# Mutations in an antibody Fv against a Caulobacter protein

The target was a chemoreceptor zinc-binding domain-containing protein from Caulobacter.

Target sequence: MDLTEEAHAHARIYNELVDAVADKRQVDAAKLRADRQCNTGQWLHGPLQQRWAGNHTYLNCVEAHREFHQAAAEVADLINRGEYAEANRRLRNGNRLSMASSGLTTAFRRIRLALDTVTA

Starting Fv, numbered sequentially along each chain: VH: EVQLVQSGAEVKKPGSSVKVSCKASGGTFRKAEISWVRQAPGQGLEWMGVIIPLIDTTNYAQKFQGRVTITADESTSTAYMELSSLRSEDTAVYYCAREDLSLNQPGFHYWGQGTLVTVSS VL: NFMLTQPHSVSESPGKTVTISCTRSSGSIGKLIAQWYQQRPGSAPTTVIYENSKRPSGVPDRFSGSIDSSSNSASLTISGLKTEDEADYYCQSHDFIKTIYVFGGGTKLTVL

In silico complex, binder last:
């Protein structure tokens, strides 16, 4: 798994929400909420789960990833209701999505270090 | 504050099953990892298995594989341990113990009061 | 799967210092990360040390933990022993990726 690319993929979700607000464009909030369906989610709940289920670095990554998708879907819901001013506010630093994005980046760095420690 | 309250003592016959409950109050149940640990009279602690609600997964000690089933009900914040094909050597106090992901502290920091299961003819 | 070995019993006088060892069986992968639990008769265990050397809130600083990587072992040290410290003590660890947990056999501490 290329965790640098996965971090970039989740950063693109942030940018897509910014663009959707600007364009007043509908977004698929249900798809965003379904954290287990993206490439990262399939990996976390597939092969990695089988070997790492009790590991707190892994479990923190699972929760951080779930929180990011929940926060992103919250913004998407606002966009889909036409609440663009509030969506813009939620996209700024210090709000749920910004904090979730930082938390996910930290979790990716930690799980990368843990995986590099295990040669198997 | 997290508290774990277990169901009451049970007397069982060999060959039967027992199901012990562990109700959690406080904290976020999704972030709990609930282990079951037993202690036979005069003996040490023995880890049986864990349920991890965040990922809907259980892990069991090899000794209990095939005889133990651990489940959870998030709507009631309750974990369950069922042990089948009971023998006299299964006589023990059964504890639930909680490791909490949000504490970022390994270890069983919350314990139930224990449930005595006596297996006798 | 691995084992944790503790002495069956230790004893020491009030005010003195005792050390309880916990040795992990050979062949285990990864750093030893040990927890220590105190259990008084008739009660559930309580955590006194986690992550080798850290104390939960409310545990006095006379309880300390350490690890010796060269001997693959952890130690619980109790200084300034009090009669209230008389209890069973268990070390506990997990495999490197935390899929299984193991307890040591337990050590009965007597304070004479």
């Amino acid at each position: 798994m290329d965790l640098t690319e996965e971090a970039h993929a989740h950063a693109r979700i942030y940018n897509e929400l910014v663009d959707a607000v600007a364009d007043k464009r509908q977004v698929d909030a249900a798809k965003l909420r379904a954290d287990r369906q993206c490439n990262t989610g399939q990996w976390l709940h597939g092969p990695l789960q089988q070997r790492w289920a009790g590991n707190h670095t892994y479990l923190n990554c699972v929760e951080a990833h779930r929180e990011f998708h929940q926060a992103a879907a919250e913004v998407a819901d606002l966009i889909n209701r036409g609440e663009y001013a509030e969506a813009n506010r939620r996209l700024r630093n210090g709000n749920r999505l910004s904090m979730a994005s930082s938390g996910l980046t930290t979790a990716f760095r930690r799980i990368r270090l843990a995986l590099d420690t295990v040669t198997a | 504050e997290v508290q774990l309250v277990q169901s009451g003592a049970e007397v069982k016959k060999p060959g039967s099953s027992v199901k012990v409950s562990c109700k959690a109050s406080g904290g976020t149940f999704r972030k709990a990892e609930i282990s079951w640990v037993r202690q036979a009279p005069g003996q040490g602690l023995e880890w049986m298995g864990v349920i991890i609600p965040l990922i809907d997964t259980t892990n069991y000690a090899q000794k209990f594989q095939g005889r133990v089933t651990i489940t959870a009900d998030e709507s009631t914040s309750t974990a369950y341990m069922e042990l089948s094909s009971l023998r006299s050597e299964d006589t023990a106090v059964y504890y639930c113990a909680r490791e909490d992901l949000s504490l970022n502290q390994p270890g069983f920091h919350y314990w139930g009061q224990g449930t005595l299961v006596t297996v006798s003819s | 799967n691995f084992m944790l070995t503790q002495p069956h019993s230790v004893s020491e006088s009030p005010g003195k210092t005792v050390t309880i060892s916990c040795t992990r069986s050979s062949g285990s992968i990864g750093k030893l990360i040990a927890q220590w639990y105190q259990q008084r008769p008739g009660s559930a265990p309580t955590t006194v040390i986690y992550e080798n050397s850290k104390r939960p809130s409310g545990v006095p600083d006379r309880f300390s933990g350490s690890i010796d990587s060269s001997s693959n072992s952890a130690s619980l040290t109790i200084s300034g022993l009090k009669t209230e410290d008389e209890a069973d003590y268990y070390c506990q660890s997990h495999d490197f990726i935390k899929t299984i947990y193991v307890f040591g056999g337990g050590t009965k501490l007597t304070v004479l």

Every structure and every effect on binding was computed rather than measured.

## Round 1: P to R at VH position 106

In terms of predicted binding, P to R at VH position 106 was a large improvement over the starting design. In CDR-H3, the proline had only grazed target H56. Arginine lay against H56 and hydrogen-bonded both to it and to the backbone of target G54, probably thanks to its long reach and donor-rich tip. This variant became the incumbent, the design on which further mutations were made.

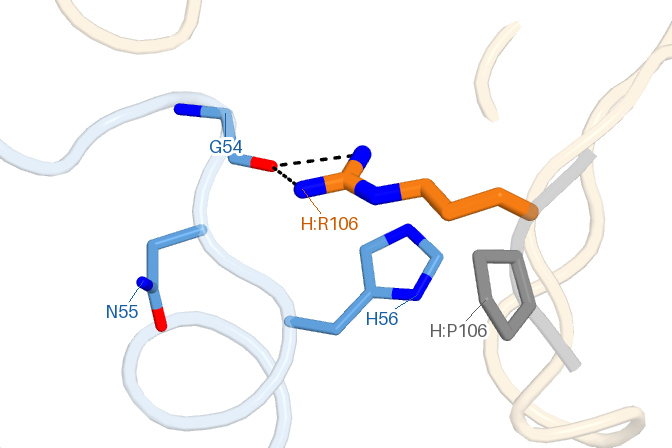
P to R at VH position 106 beside target G54, N55 and H56, with the old side chain gray, the new one orange and the target residues blue. Each close-up shows one of several predicted models, with close polar atoms joined by dashes; the description keeps to bonds found in a majority of the models.

## Round 2: T to Y at VL position 99

Following T to Y at VL position 99, the Fv was predicted to bind far more weakly. The CDR-L3 threonine had just brushed target A53 and G54, perhaps leaving little room for a ring. The variant could not be placed reliably on the target, so that explanation stayed tentative.

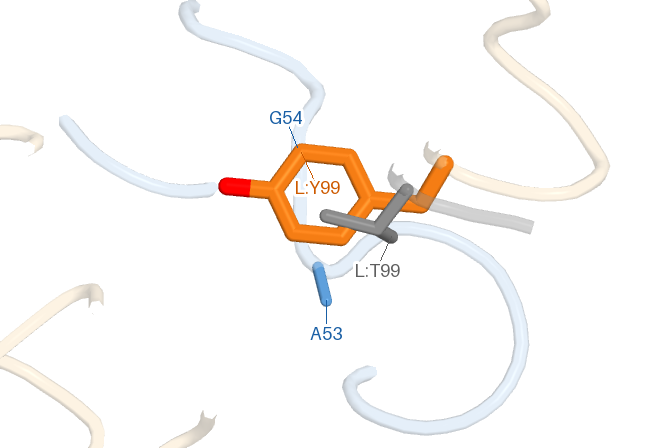
T to Y at VL position 99, with target A53 and G54.

## Round 3: R to M at VH position 106 and T to F at VL position 99

This round combined R to M at VH position 106 with T to F at VL position 99: predicted binding worsened sharply. No trustworthy complex emerged. Methionine could not supply arginine's hydrogen bonds to target G54 and H56, and phenylalanine again put a ring in a possibly tight spot, but neither effect was isolated.

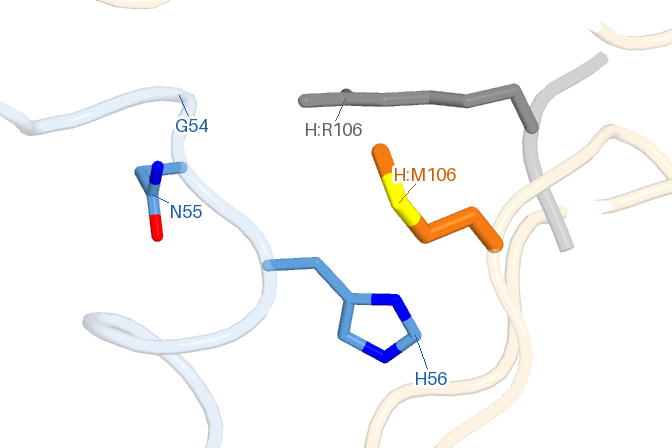
R to M at VH position 106, with target G54, N55 and H56.

## Round 4: R to H at VH position 106

R to H at VH position 106 was modelled as a probable impairment, and a large one. Histidine still rested against target H56, but the hydrogen bonds to H56 and G54 were gone. Touching the histidine was apparently not enough, and the incumbent kept its arginine.

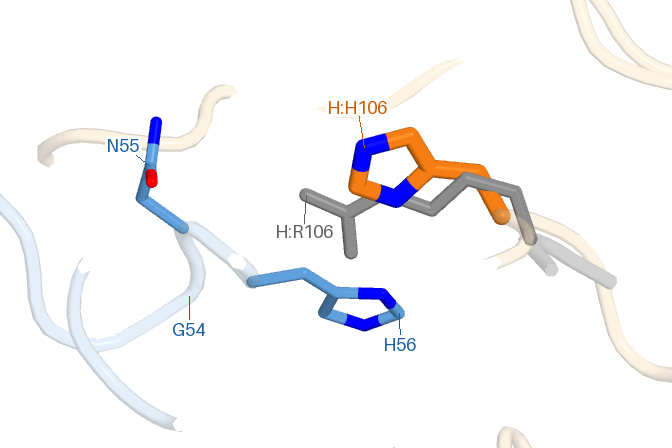
R to H at VH position 106, with target G54, N55 and H56.

## Round 5: I to P at VH position 55

For predicted binding, I to P at VH position 55 was a long step backward from the incumbent. This CDR-H2 isoleucine had nestled among target Q49, A53, Y58, L59 and V62. With proline, the Fv sat differently, and the residue met target R109 instead. A short ring that constrains the backbone probably could not fill the original patch.

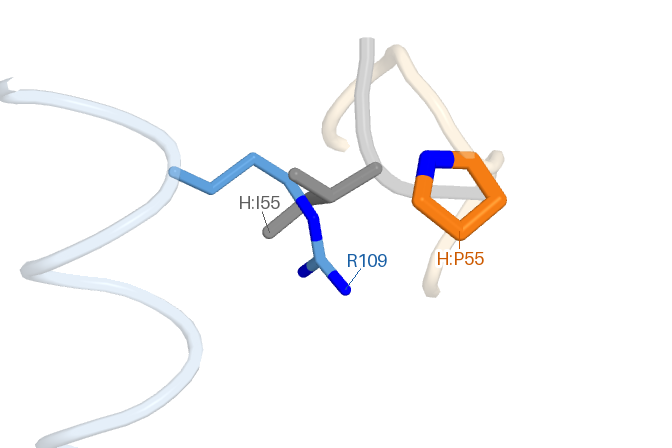
I to P at VH position 55 near target R109, with the old binder laid onto the new pose.

## Round 6: R to T at VH position 30 and R to Y at VH position 106

After R to T at VH position 30 and R to Y at VH position 106, the Fv was expected to bind much more weakly. Its placement was uncertain. VH R30, in CDR-H1, had formed a salt bridge with target E63 while lying against the like-charged target R66. Losing that bridge, the hydrogen bonds of VH R106, or both may have been responsible.

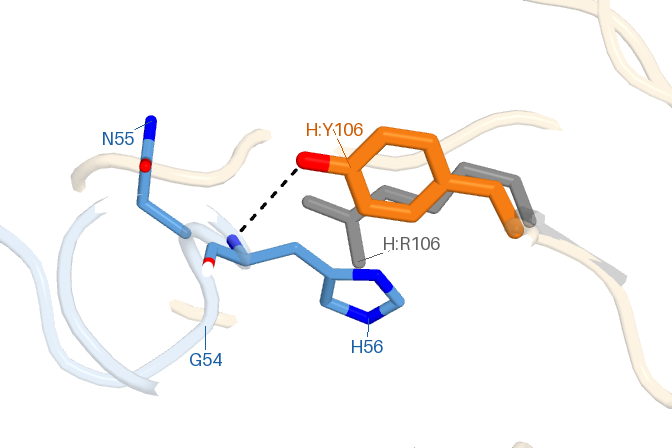
R to Y at VH position 106, with target G54, N55 and H56.

## Round 7: L to F at VH position 101 and I to E at VL position 97

Here the mutations were L to F at VH position 101 and I to E at VL position 97: computed binding improved. In CDR-H3, phenylalanine kept leucine's contacts with target H56, L59 and N60, reached E63, and added a backbone hydrogen bond to N60. In CDR-L3, glutamate only skimmed target R51, as isoleucine had. The broad ring offered a plausible explanation, although neither mutation was tested alone. Both entered the incumbent.

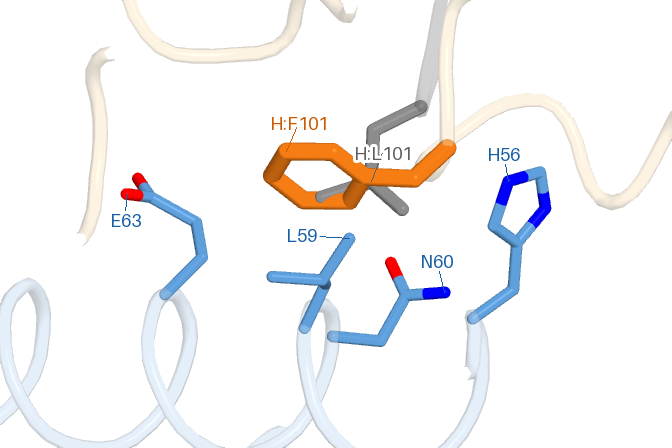
L to F at VH position 101, with target H56, L59, N60 and E63.

## Round 8: I to L at VH position 55

I to L at VH position 55 was, by prediction, a probable wash. Leucine, similar in size and equally nonpolar, covered the same target patch. The salt bridge from VH D56 to target R36 and the hydrogen bond from VH T57 to target Q49 dropped out without evident cost. Isoleucine stayed.

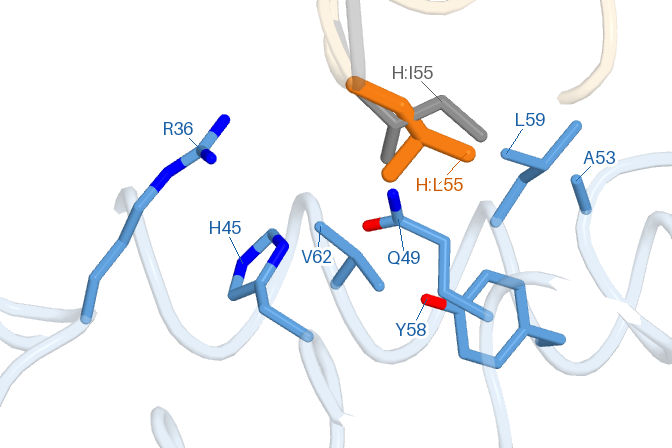
I to L at VH position 55, with target residues including Q49, A53, Y58, L59 and V62.

## Round 9: E to H at VH position 33

In modelled binding, E to H at VH position 33 was a step backward from the incumbent. The CDR-H1 glutamate had hydrogen-bonded to target H56 and leaned on target L59. Histidine kept only the L59 contact, and its polar ring may have offered little in exchange for the lost bond.

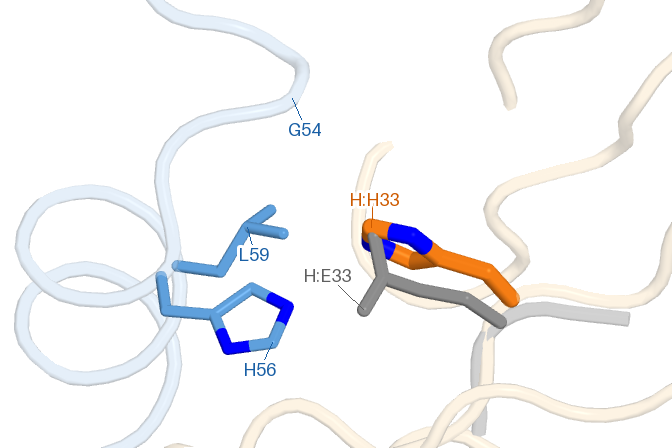
E to H at VH position 33, with target G54, H56 and L59.

## Round 10: F to W at VH position 101 and Q to Y at VH position 105

Following F to W at VH position 101 and Q to Y at VH position 105, the Fv was predicted to bind more weakly. Tryptophan reproduced phenylalanine's contacts, while tyrosine found no stable partner where glutamine had grazed target H56. Elsewhere, VH R106 lost its bond to target G54, and VH D56 its bridge to target R36. Extra bulk in CDR-H3, from either mutation, may have displaced these residues.

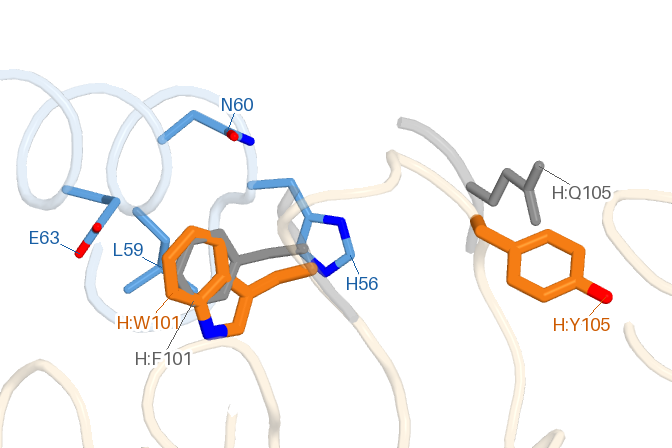
F to W at VH position 101 and Q to Y at VH position 105, with target H56, L59, N60 and E63.

## Round 11: L to D at VH position 54

The next mutation was L to D at VH position 54: predicted binding worsened greatly. The CDR-H2 leucine had rested on target V62 and E63. No dependable arrangement was found for the variant, but aspartate would presumably have given up nonpolar contact and put a negative charge beside E63.

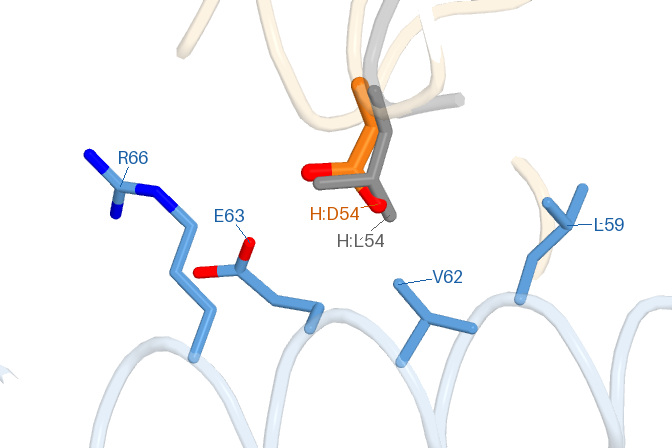
L to D at VH position 54, laid onto the earlier design's pose, with target L59, V62, E63 and R66.

## Round 12: E to I at VH position 33

E to I at VH position 33 was computed to be a probable improvement. Like histidine, isoleucine kept the contact with target L59 and gave up the hydrogen bond to target H56, so that loss alone could not explain round 9. This time VH E99 bonded to H56, and VH L54 regained contact with L59. An aliphatic side chain likely suited the target leucine better, and it joined the incumbent.

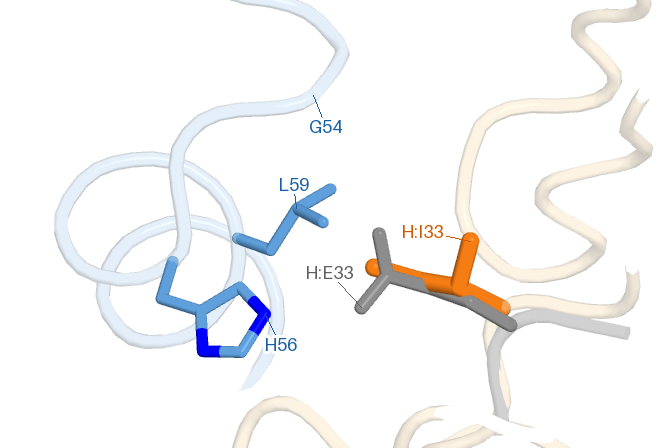
E to I at VH position 33, with target G54, H56 and L59.

## Round 13: K to R at VL position 98

In terms of predicted binding, K to R at VL position 98 was neither a gain nor a loss. In this background, neither basic side chain in CDR-L3 made lasting contact with the target, and lysine was retained.

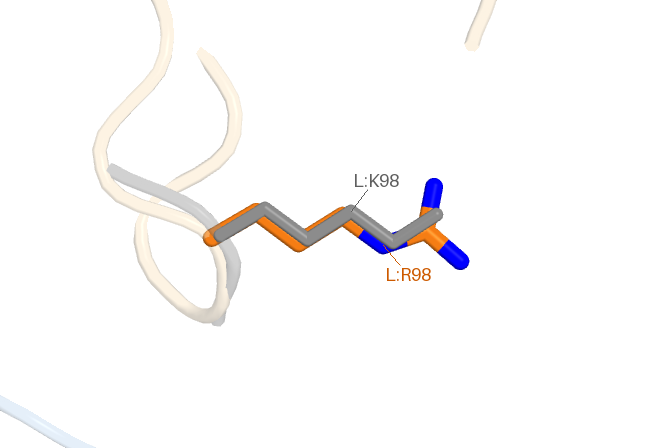
K to R at VL position 98, with no target residue close enough to draw.

## Round 14: S to T at VH position 102

After S to T at VH position 102, the Fv was expected to bind about as strongly as before. Both small CDR-H3 residues only brushed target N60. A new hydrogen bond from VL T99 to the backbone of target G54 brought no clear benefit, and serine stayed.

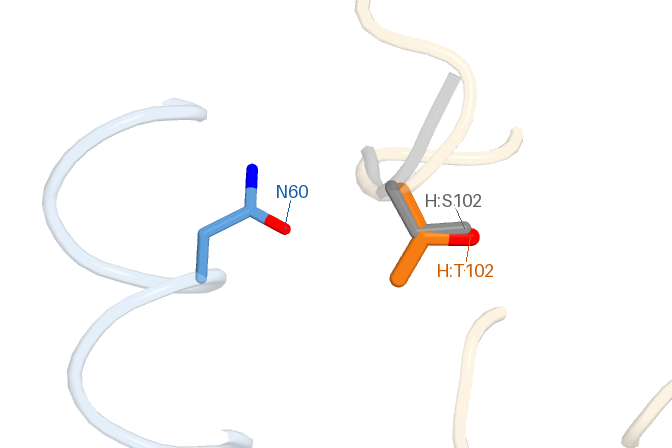
S to T at VH position 102, with target N60.

## Round 15: L to W at VH position 54

This round concerned L to W at VH position 54: modelled binding worsened severely. Leucine had fitted against target L59, V62 and E63, with its backbone hydrogen-bonded to target R36. The variant gave no reliable binding geometry. Tryptophan, although hydrophobic, was probably too large for the site.

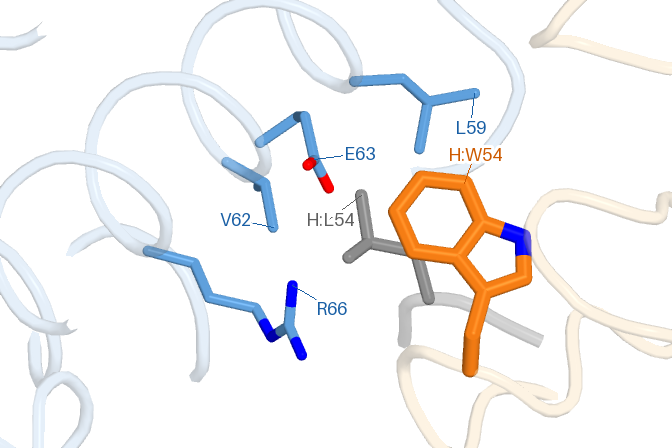
L to W at VH position 54, with target L59, V62, E63 and R66.

## Round 16: F to N at VH position 101

For F to N at VH position 101, the prediction was a probable large impairment. Asparagine still touched target H56 and L59 but no longer engaged N60 or E63, and VH L54 lost its backbone bond to target R36. A small polar side chain seemingly covered too little of the helix.

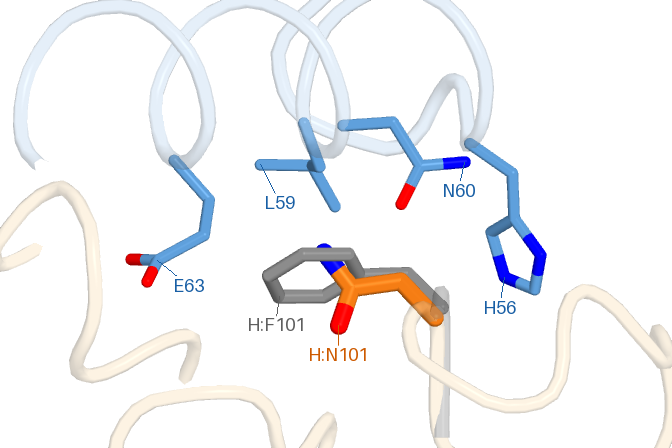
F to N at VH position 101, with target H56, L59, N60 and E63.

## Round 17: Q to K at VH position 105

Q to K at VH position 105 brought neither gain nor loss in predicted binding. Lysine, like glutamine, scarcely reached target H56, so the added charge apparently had little to act on. The incumbent stood.

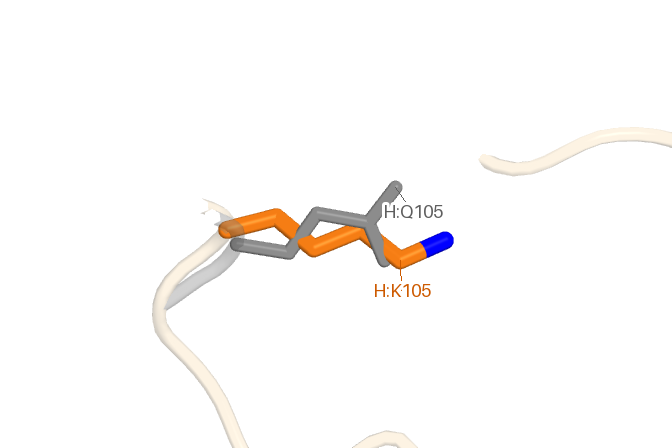
Q to K at VH position 105, with no target residue close enough to draw.

## The resulting design

The best design came from round 12 and carried VH I33, F101 and R106 with VL E97. It was predicted to bind far better than the start.

Final Fv: VH: EVQLVQSGAEVKKPGSSVKVSCKASGGTFRKAIISWVRQAPGQGLEWMGVIIPLIDTTNYAQKFQGRVTITADESTSTAYMELSSLRSEDTAVYYCAREDFSLNQRGFHYWGQGTLVTVSS VL: NFMLTQPHSVSESPGKTVTISCTRSSGSIGKLIAQWYQQRPGSAPTTVIYENSKRPSGVPDRFSGSIDSSSNSASLTISGLKTEDEADYYCQSHDFEKTIYVFGGGTKLTVL

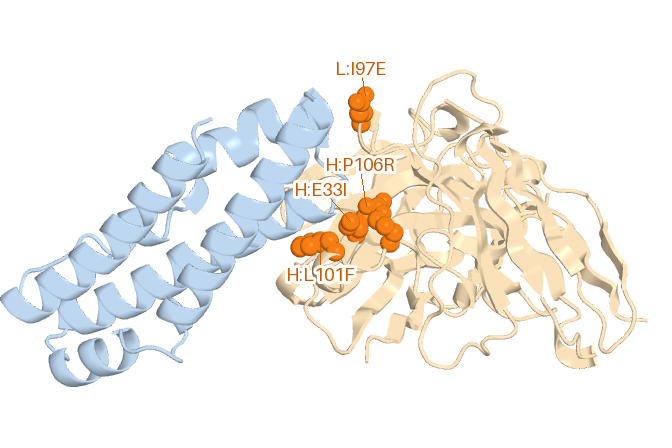
The whole final complex, with the target pale blue, the binder pale orange and the side chains that differ from the start as orange spheres.

## What the predictions favored

VH carried the modelled interface. The predictions favored medium-sized aliphatic side chains around target L59 and V62: isoleucine at VH 33, leucine at VH 54, and either at VH 55. In CDR-H3, they favored arginine at VH 106, hydrogen-bonding to target G54 and H56, and phenylalanine at VH 101, lying along the helix from H56 to E63. Salt bridges from VH R30 to target E63 and from VH D56 to target R36 accompanied this core, though neither residue was mutated alone.

Modest substitutions at VH 102, VH 105 and VL 98 made little difference. The predictions disfavored negative charge or great bulk at VH 54, proline at VH 55, histidine at VH 33 or 106, a small polar residue at VH 101, and an aromatic ring at VL 99.